Client: Which surface of the target, a SnoaL-like domain-containing protein from Elstera, does this antibody Fv cover?

Target: MTSVPPIDPFQRYLENLTAETVPHLAELVAGDVRFIDPFHDVSGIAATERVFAAIFVSLKNVRFTVIDKAWSGNAWYLRWRFEAERPQGGQILAFDGMSELYFDADNRVRLYRDHWDAATGFYEKLPVLGWVLRLLRRKIASAA

Starting design: VH: QVQLVESGPGRVKPSQTLSLTCTVSGDSISSSFSSWNWIRQPAGKELEWIGRIFSSGTTYYNPSLKSRVTISVDRSKNEFSLTLNSVTAADTAVYFCGRFNLTEGLQYWGQGTLVTVSS VL: AIQMTQSPSTLSASVGDRVTITCRASQDIRSNLAWYQQKPGKAPKLLIYDATSLESGVPTRFSGSGSGTEFTLTISSLQPDDFASYYCQQNGRPLTFGRGTKVEIK

This is the structural model for those sequences.
């Protein structure tokens, strides 16, 4: 344990993320990266990119904003706010989450765990969130 | 400090395969946060991105060229290469290699090598 | 693919002039834009990344502004070394470049 892995490239990736820049994930992660969130446990760059791309299928103006970040000695933790609009009517979806990132010796993310507030179903009835989660789950289950 | 140098034949006959190599010094091709790119520029024309390879071996290609292009990496030589099949006169251009990352774009470019496709 | 519309295609200017070059993206690219300078026979040189950030070693007379779909490169006081072509580039897949702006001596 000699140095802290640089986190700024990952933060820039999230904060500038669009459907067209999703593939730049391959600059940040190991080829055998494991991505875990409440609905997924996948391995490899291609599978992880499909999870990220699915966010943009059903939502507009998707934006991540990094609110805080911390190095624990073993992992980087990024707290972020997710915001997006539903295609119909422009209703705003917003919630916070956290990325837990473990790096290999070459400063690539090998384990990528996202923690979403599981109580988002209690937040003001966020209809787009439920729809996004169902869409992502269906797409990943059929694509694998 | 980082230098990229293209090498390969300057002339290729139509229907044959164009092959170029980019030798990287001052940086490891296995370094994180970067991708290794090929870009071309026909005389007096627009820059066209050909594709990229990551240290992992993952590749992405311009859809307009995808059927004909292959990019590969040789980590032991610190090099990456371009193969473009079935060339025509439209493939005549200066070919550049470049290192890209999201925060700094194409910060480092090779000097470029002219490849002429003619019989 | 995201199209980059760059204007003007050619610009005549004198040393000391303020020069402005624009790029419009066909869709929202956030700040995923870079500016390059290219002189004849040379590779492009990065000037501005992330739409507004000045690359190390680039003179402060260069600045970038904009986000979303409209972007501007400004040279506050043109110098003899600045007569060149300038290109914008967006970071999506595929990477695409503007058609360029040639800045010529008036």
């Amino acid at each position: 344990m000699t140095s802290v892995p640089p986190i700024d490239p990952f933060q820039r990736y999230l904060e500038n993320l669009t459907a067209e820049t999703v593939p730049h994930l391959a600059e940040l992660v190991a080829g055998d990266v494991r991505f875990i969130d409440p609905f997924h446990d996948v391995s490899g760059i291609a599978a992880t990119e499909r999870v990220f791309a699915a966010i943009f299928v059903s939502l507009k103006n998707v934006r991540f904003t990094v609110i805080d970040k911390a190095w624990s000695g073993n992992a980087w933790y990024l707290r972020w706010r997710f915001e997006a609009e539903r295609p119909q009517g422009g209703q705003i979806l917003a919630f916070d989450g956290m990325s837990e990132l473990y790096f290999d010796a070459d400063n690539r993310v090998r384990l990528y765990r996202d923690h979403w507030d599981a109580a988002t179903g209690f937040y003001e009835k966020l209809p787009v969130l439920g729809w996004v989660l169902r869409l992502l789950r269906r797409k990943i289950a059929s694509a694998a | 400090q980082v230098q990229l140098v293209e090498s390969g034949p300057g002339r290729v006959k139509p229907s044959q395969t164009l092959s170029l190599t980019c030798t990287v010094s001052g940086d490891s091709i296995s370094s994180s946060f970067s991708s290794w790119n090929w870009i071309r520029q026909p005389a007096g024309k627009e820059l066209e991105w050909i594709g990229r390879i990551f240290s992992s071996g993952t590749t992405y290609y311009n859809p307009s060229l995808k059927s004909r292009v292959t990019i590969s990496v040789d980590r032991s030589k610190n090099e990456f290469s371009l193969t473009l099949n079935s060339v025509t006169a439209a493939d005549t251009a200066v070919y550049f290699c470049g290192r890209f990352n999201l925060t700094e774009g194409l910060q480092y470019w090779g000097q470029g090598t002219l490849v002429t496709v003619s019989s | 693919a995201i199209q980059m519309t760059q204007s003007p295609s050619t610009l005549s200017a004198s040393v000391g002039d303020r020069v402005t070059i624009t790029c419009r993206a066909s869709q929202d690219i956030r700040s995923n834009l870079a500016w390059y300078q290219q002189k004849p026979g040379k590779a492009p040189k990065l000037l501005i990344y992330d739409a507004t950030s000045l690359e190390s070693g680039v003179p402060t007379r260069f600045s970038g502004s904009g986000s979303g779909t409209e972007f501007t490169l400004t040279i506050s006081s043109l110098q003899p070394d600045d007569f060149a072509s300038y290109y914008c580039q967006q970071n999506g897949r595929p990477l695409t470049f503007g058609r360029g702006t040639k800045v010529e001596i008036k």

Consultant: Mainly a helical patch running from Arg12 to Glu27, plus nearby loops and the strand residues Arg63 and Arg108. Numbering is sequential along each chain. All structures and outcomes here are computed, with no experimental check.

Client: The first round pairs heavy S56K with light N91Y. Does it gain or lose affinity?

Consultant: Heavy Ser56 grazes the target's Ile45, and light Asn91 makes a backbone hydrogen bond to His24. Predicted affinity falls sharply. No reliable pose emerges; either larger side chain might crowd the interface.

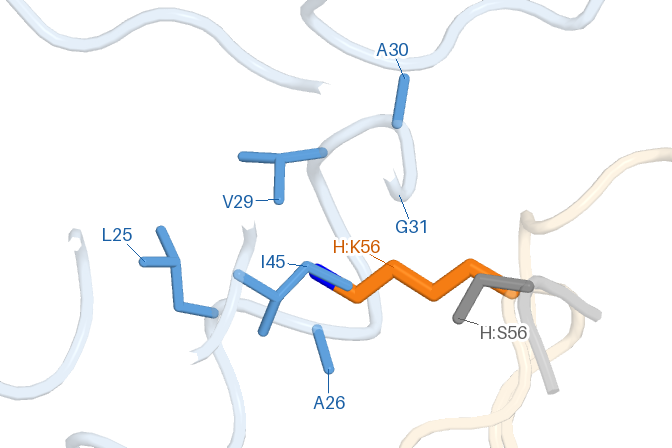
Heavy S56K laid onto the earlier pose near Ala26 and Ile45, with the old side chain gray, the new orange and target residues blue. The close-ups each come from a single predicted structure, whose polar contacts are dashed; some don't hold up in repeat predictions, and the text doesn't count them.

Client: If I drop heavy F100V with light R93F, do I miss a better binder?

Consultant: Heavy Phe100 rests against His24 and Glu27; light Arg93 lies on Pro23 and bonds to Glu20, backbone to backbone. No, predicted binding is about the same. Val100 only brushes Glu27, but Phe93 keeps the backbone bond. A new salt bridge from heavy Glu104 to Arg12 may offset lost packing.

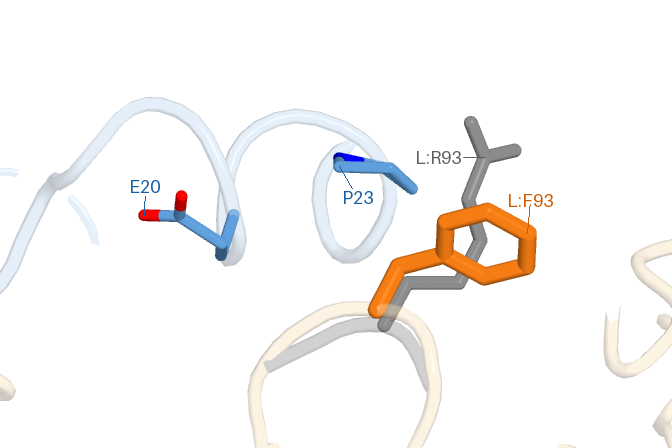
Light R93F beside the target's Glu20 and Pro23.

Client: Does heavy S32Y with light R93K bind more tightly?

Consultant: Heavy Ser32 bonds to Asp106's backbone and nestles against Asn107 and Arg108; light Arg93 meets Glu20 and Pro23. No, modelled binding is far weaker, and the pose is uncertain. Since position 93 accepts phenylalanine in another pairing, I suspect the bulky tyrosine.

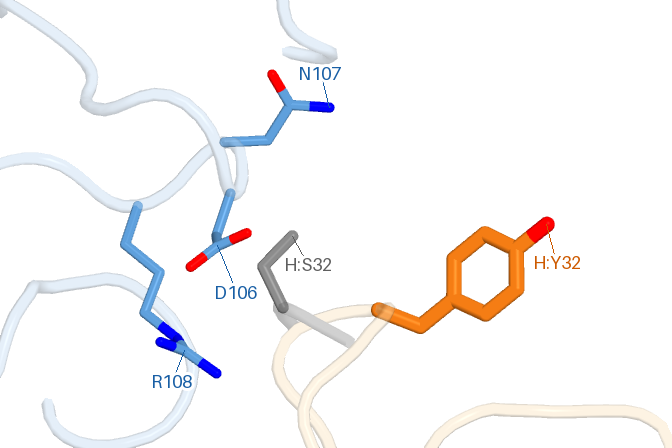
Heavy S32Y with the target's Asp106, Asn107 and Arg108.

Client: How does heavy F33S stack up against the incumbent?

Consultant: Phe33 contacts Pro6, Pro9, Leu28 and Asn107, and shares a backbone bond with Glu27. The variant is predicted far ahead and becomes the incumbent. Ser33 only skims Glu27 and Arg108, while heavy Ser32 trades its Asp106 bond for a backbone bond to Arg108, and heavy Thr103 reaches Pro9. Removing the ring may let the loops settle more comfortably, despite the lost contacts.

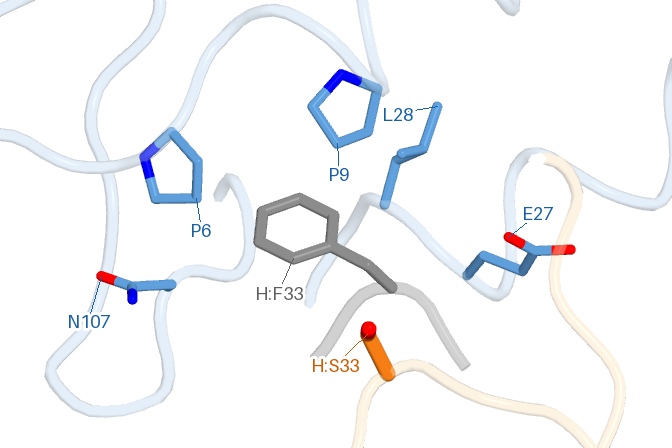
Heavy F33S amid the target's Pro6, Pro9, Glu27, Leu28 and Asn107.

Client: Assess whether light S31E with light N91G damages binding.

Consultant: Through their backbones, light Ser31 bonds to Asn16 and light Asn91 to His24. It does; predicted binding suffers badly, with no dependable pose. Added charge or a floppier loop could disturb those bonds, but I can't separate the two.

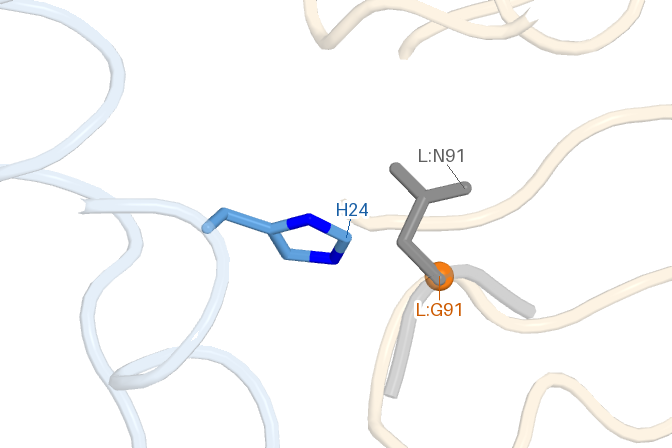
Light N91G next to the target's His24.

Client: Is affinity gained or lost with heavy S33F and light S31N?

Consultant: Heavy Ser33 skims Glu27 and Arg108, and light Ser31 bonds to Asn16. The prediction is a large loss. Phe33 recovers its former contacts, heavy Ser32 loses its Arg108 bond, and light Asn31 hardly reaches Asn16. That fits the earlier preference for serine at 33, though the light replacement may contribute.

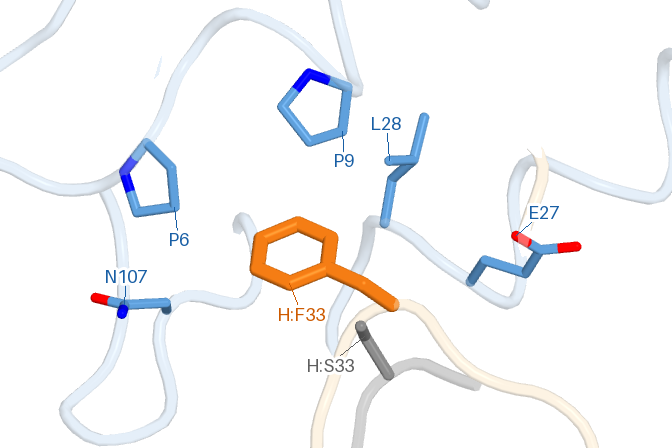
Heavy S33F facing the target's Pro6, Pro9, Glu27, Leu28 and Asn107.

Client: Would leaving out heavy N101T cost me a better binder?

Consultant: Asn101 has only a glancing contact with Glu27. No, leave it out; computed binding declines steeply. Thr101 touches Glu27 just as lightly, so contacts don't explain this. Perhaps a branched side chain distorts the loop.

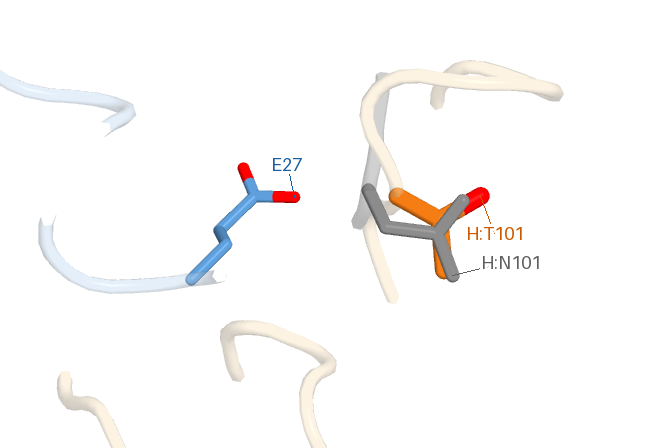
Heavy N101T near the target's Glu27.

Client: Is binding tighter with heavy S32R and heavy Y60H?

Consultant: Ser32 has its backbone bond to Arg108; Tyr60 lies on Pro23 and hydrogen-bonds to Glu49. No, it is predicted to be weaker. Arg32 forms a salt bridge with Asp106 and leans on Arg108, and His60 keeps Pro23, but both hydrogen bonds go. The bridge apparently can't repay them.

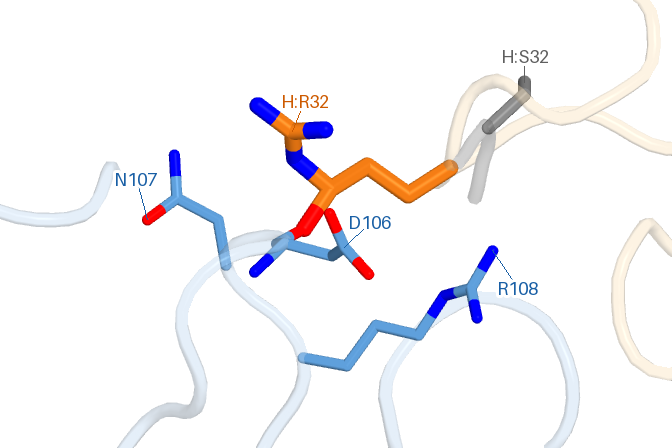
Heavy S32R with the target's Asp106, Asn107 and Arg108.

Client: Where does heavy S32T with light N91Y stand against the incumbent?

Consultant: The old residues make backbone bonds to Arg108 and His24, respectively. It is far behind in predicted binding. Both bonds vanish: Thr32 makes only faint contacts, and Tyr91 just brushes Thr21. Light Gln27 also loses its bond to Glu20. The binder seems to shift, and either replacement could be responsible.

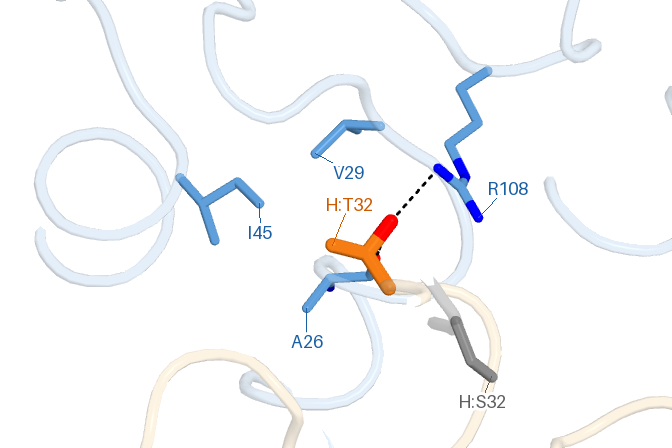
Heavy S32T, with the old binder laid onto the new pose, near the target's Ala26, Val29, Ile45 and Arg108.

Client: Do heavy S31H and light R30F harm binding?

Consultant: Heavy Ser31 makes a backbone bond to Arg108. Light Arg30 contacts Asn16, Thr18 and the like-charged Arg63, and bonds to Val62's backbone. They don't; modelled binding holds steady, and the incumbent stays. His31 bonds to Asp106 instead, while Phe30 keeps the packing without the Val62 bond. Relief from charge repulsion may balance that loss.

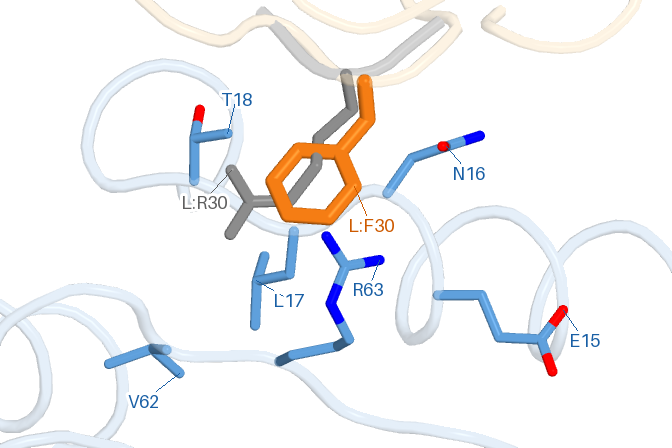
Light R30F beside the target's Asn16, Thr18, Val62 and Arg63.

Client: Which way does affinity move with heavy F54Y and heavy L102Y?

Consultant: Phe54 covers Ala26 and Glu27; Leu102 sits against Tyr13 and His24, its backbone bonded to Glu27. Predicted affinity rises, and both replacements enter the incumbent. The tyrosines keep those contacts, and Tyr102 adds Thr21. Heavy Arg52 gains a bond to His24, while light Asp50 loses one to Asn16. A ring with a polar tip plausibly fills this partly polar patch better, though neither replacement is tested alone.

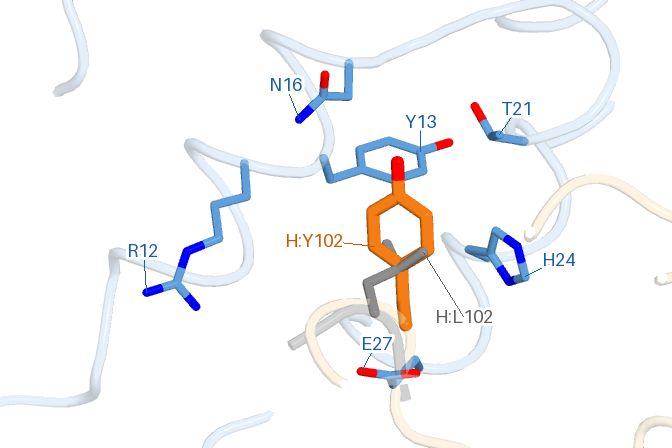
Heavy L102Y among the target's Tyr13, Thr21, His24 and Glu27.

Client: Would dropping heavy S30Y with light N32S mean missing an improvement?

Consultant: Heavy Ser30 grazes Arg108, and light Asn32 bonds to Asn16's backbone. No, drop it; expected binding is much poorer. Tyr30 gains a backbone bond to Arg108, but light Ser32 loses the Asn16 bond, and heavy Arg52 lets go of His24. Serine may be too short to stand in for asparagine.

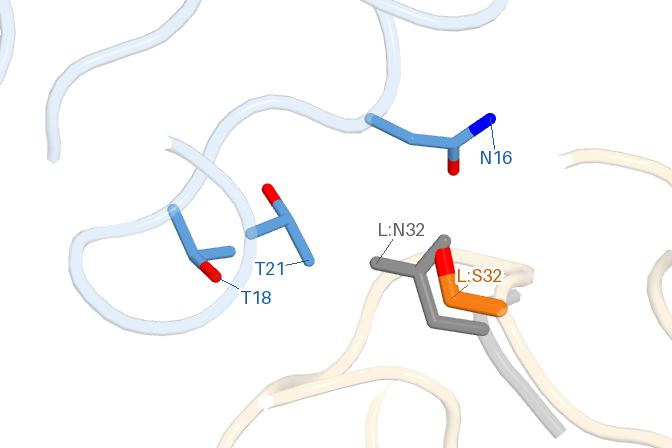
Light N32S near the target's Asn16, Thr18 and Thr21.

Client: Does heavy S32F with light D50S grip the target more tightly?

Consultant: Heavy Ser32 bonds to Arg108, while light Asp50 by now hardly meets Asn16. No, the predicted grip is weaker. Phe32 lies against Asp106 and Arg108 without the bond, and Ser50 merely skims Arg12. Light Ser31 loses its Asn16 bond too. Greater bulk at heavy 32 may unseat the loop, although the light replacement could share the blame.

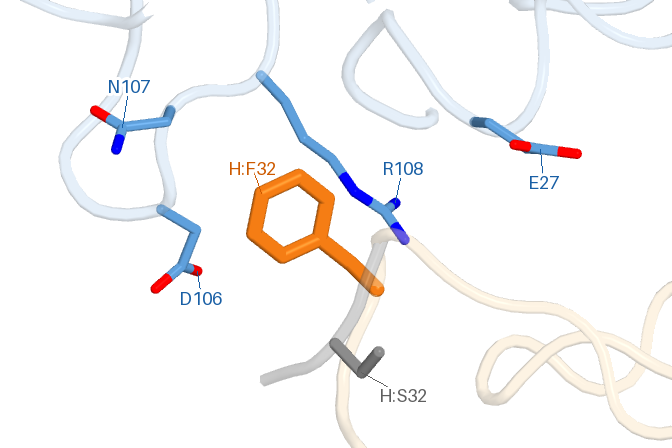
Heavy S32F with the target's Glu27, Asp106, Asn107 and Arg108.

Client: How does heavy T103S with light P94S compare with the incumbent?

Consultant: Heavy Thr103 rests on Arg12; light Pro94 has no lasting target contact. The pair is predicted ahead, and both carry forward. Ser103 keeps Arg12, and Ser94 stays clear of the target. Elsewhere in the heavy chain, Asn101 bonds to Glu27, Tyr60 bonds to Pro23's backbone and Thr58 meets Ile45, though bonds to His24 from heavy Arg52 and to Glu20 from light Gln27 go. The effect looks indirect, perhaps from loops resettling.

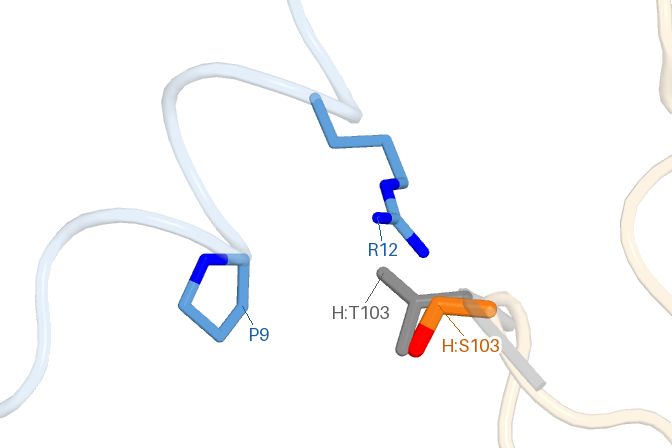
Heavy T103S beside the target's Pro9 and Arg12.

Client: Which design is best overall?

Consultant: The one carrying heavy F33S, F54Y, L102Y and T103S with light P94S. Its predicted binding is far better than the start's, with a confidently modelled interface.

Final design: VH: QVQLVESGPGRVKPSQTLSLTCTVSGDSISSSSSSWNWIRQPAGKELEWIGRIYSSGTTYYNPSLKSRVTISVDRSKNEFSLTLNSVTAADTAVYFCGRFNYSEGLQYWGQGTLVTVSS VL: AIQMTQSPSTLSASVGDRVTITCRASQDIRSNLAWYQQKPGKAPKLLIYDATSLESGVPTRFSGSGSGTEFTLTISSLQPDDFASYYCQQNGRSLTFGRGTKVEIK

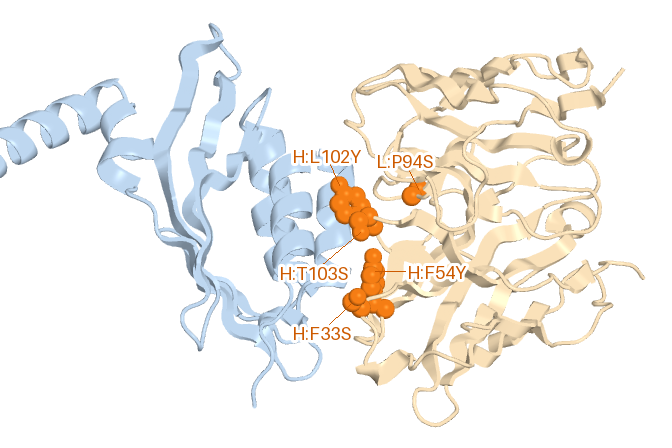
The whole final complex, with the target pale blue, the binder pale orange and side chains that differ from the start as orange spheres.

Client: What does this target want from a binder?

Consultant: The predictions favor aromatics over the helical patch: heavy Tyr54 on Ala26 and Glu27, Tyr60 on Pro23 with a bond to Glu49, and Tyr102 against Tyr13, Thr21 and His24. They favor small polar residues around that core: heavy serines 30, 32 and 55 bonding to Arg108, Ser33 and Asn101 at Glu27, and Ser103 at Arg12. Light positions 91 to 93 supply backbone bonds to His24 and Glu20. Light 30 and 93 each accept arginine or phenylalanine in the pairings tried.

The clearest things to avoid are phenylalanine at heavy 33 and threonine at heavy 101. Every variant that enlarges heavy Ser32 or replaces light Ser31, Asn32 or Asn91 is also predicted to bind worse, though always alongside a second replacement, so keeping those residues is a precaution.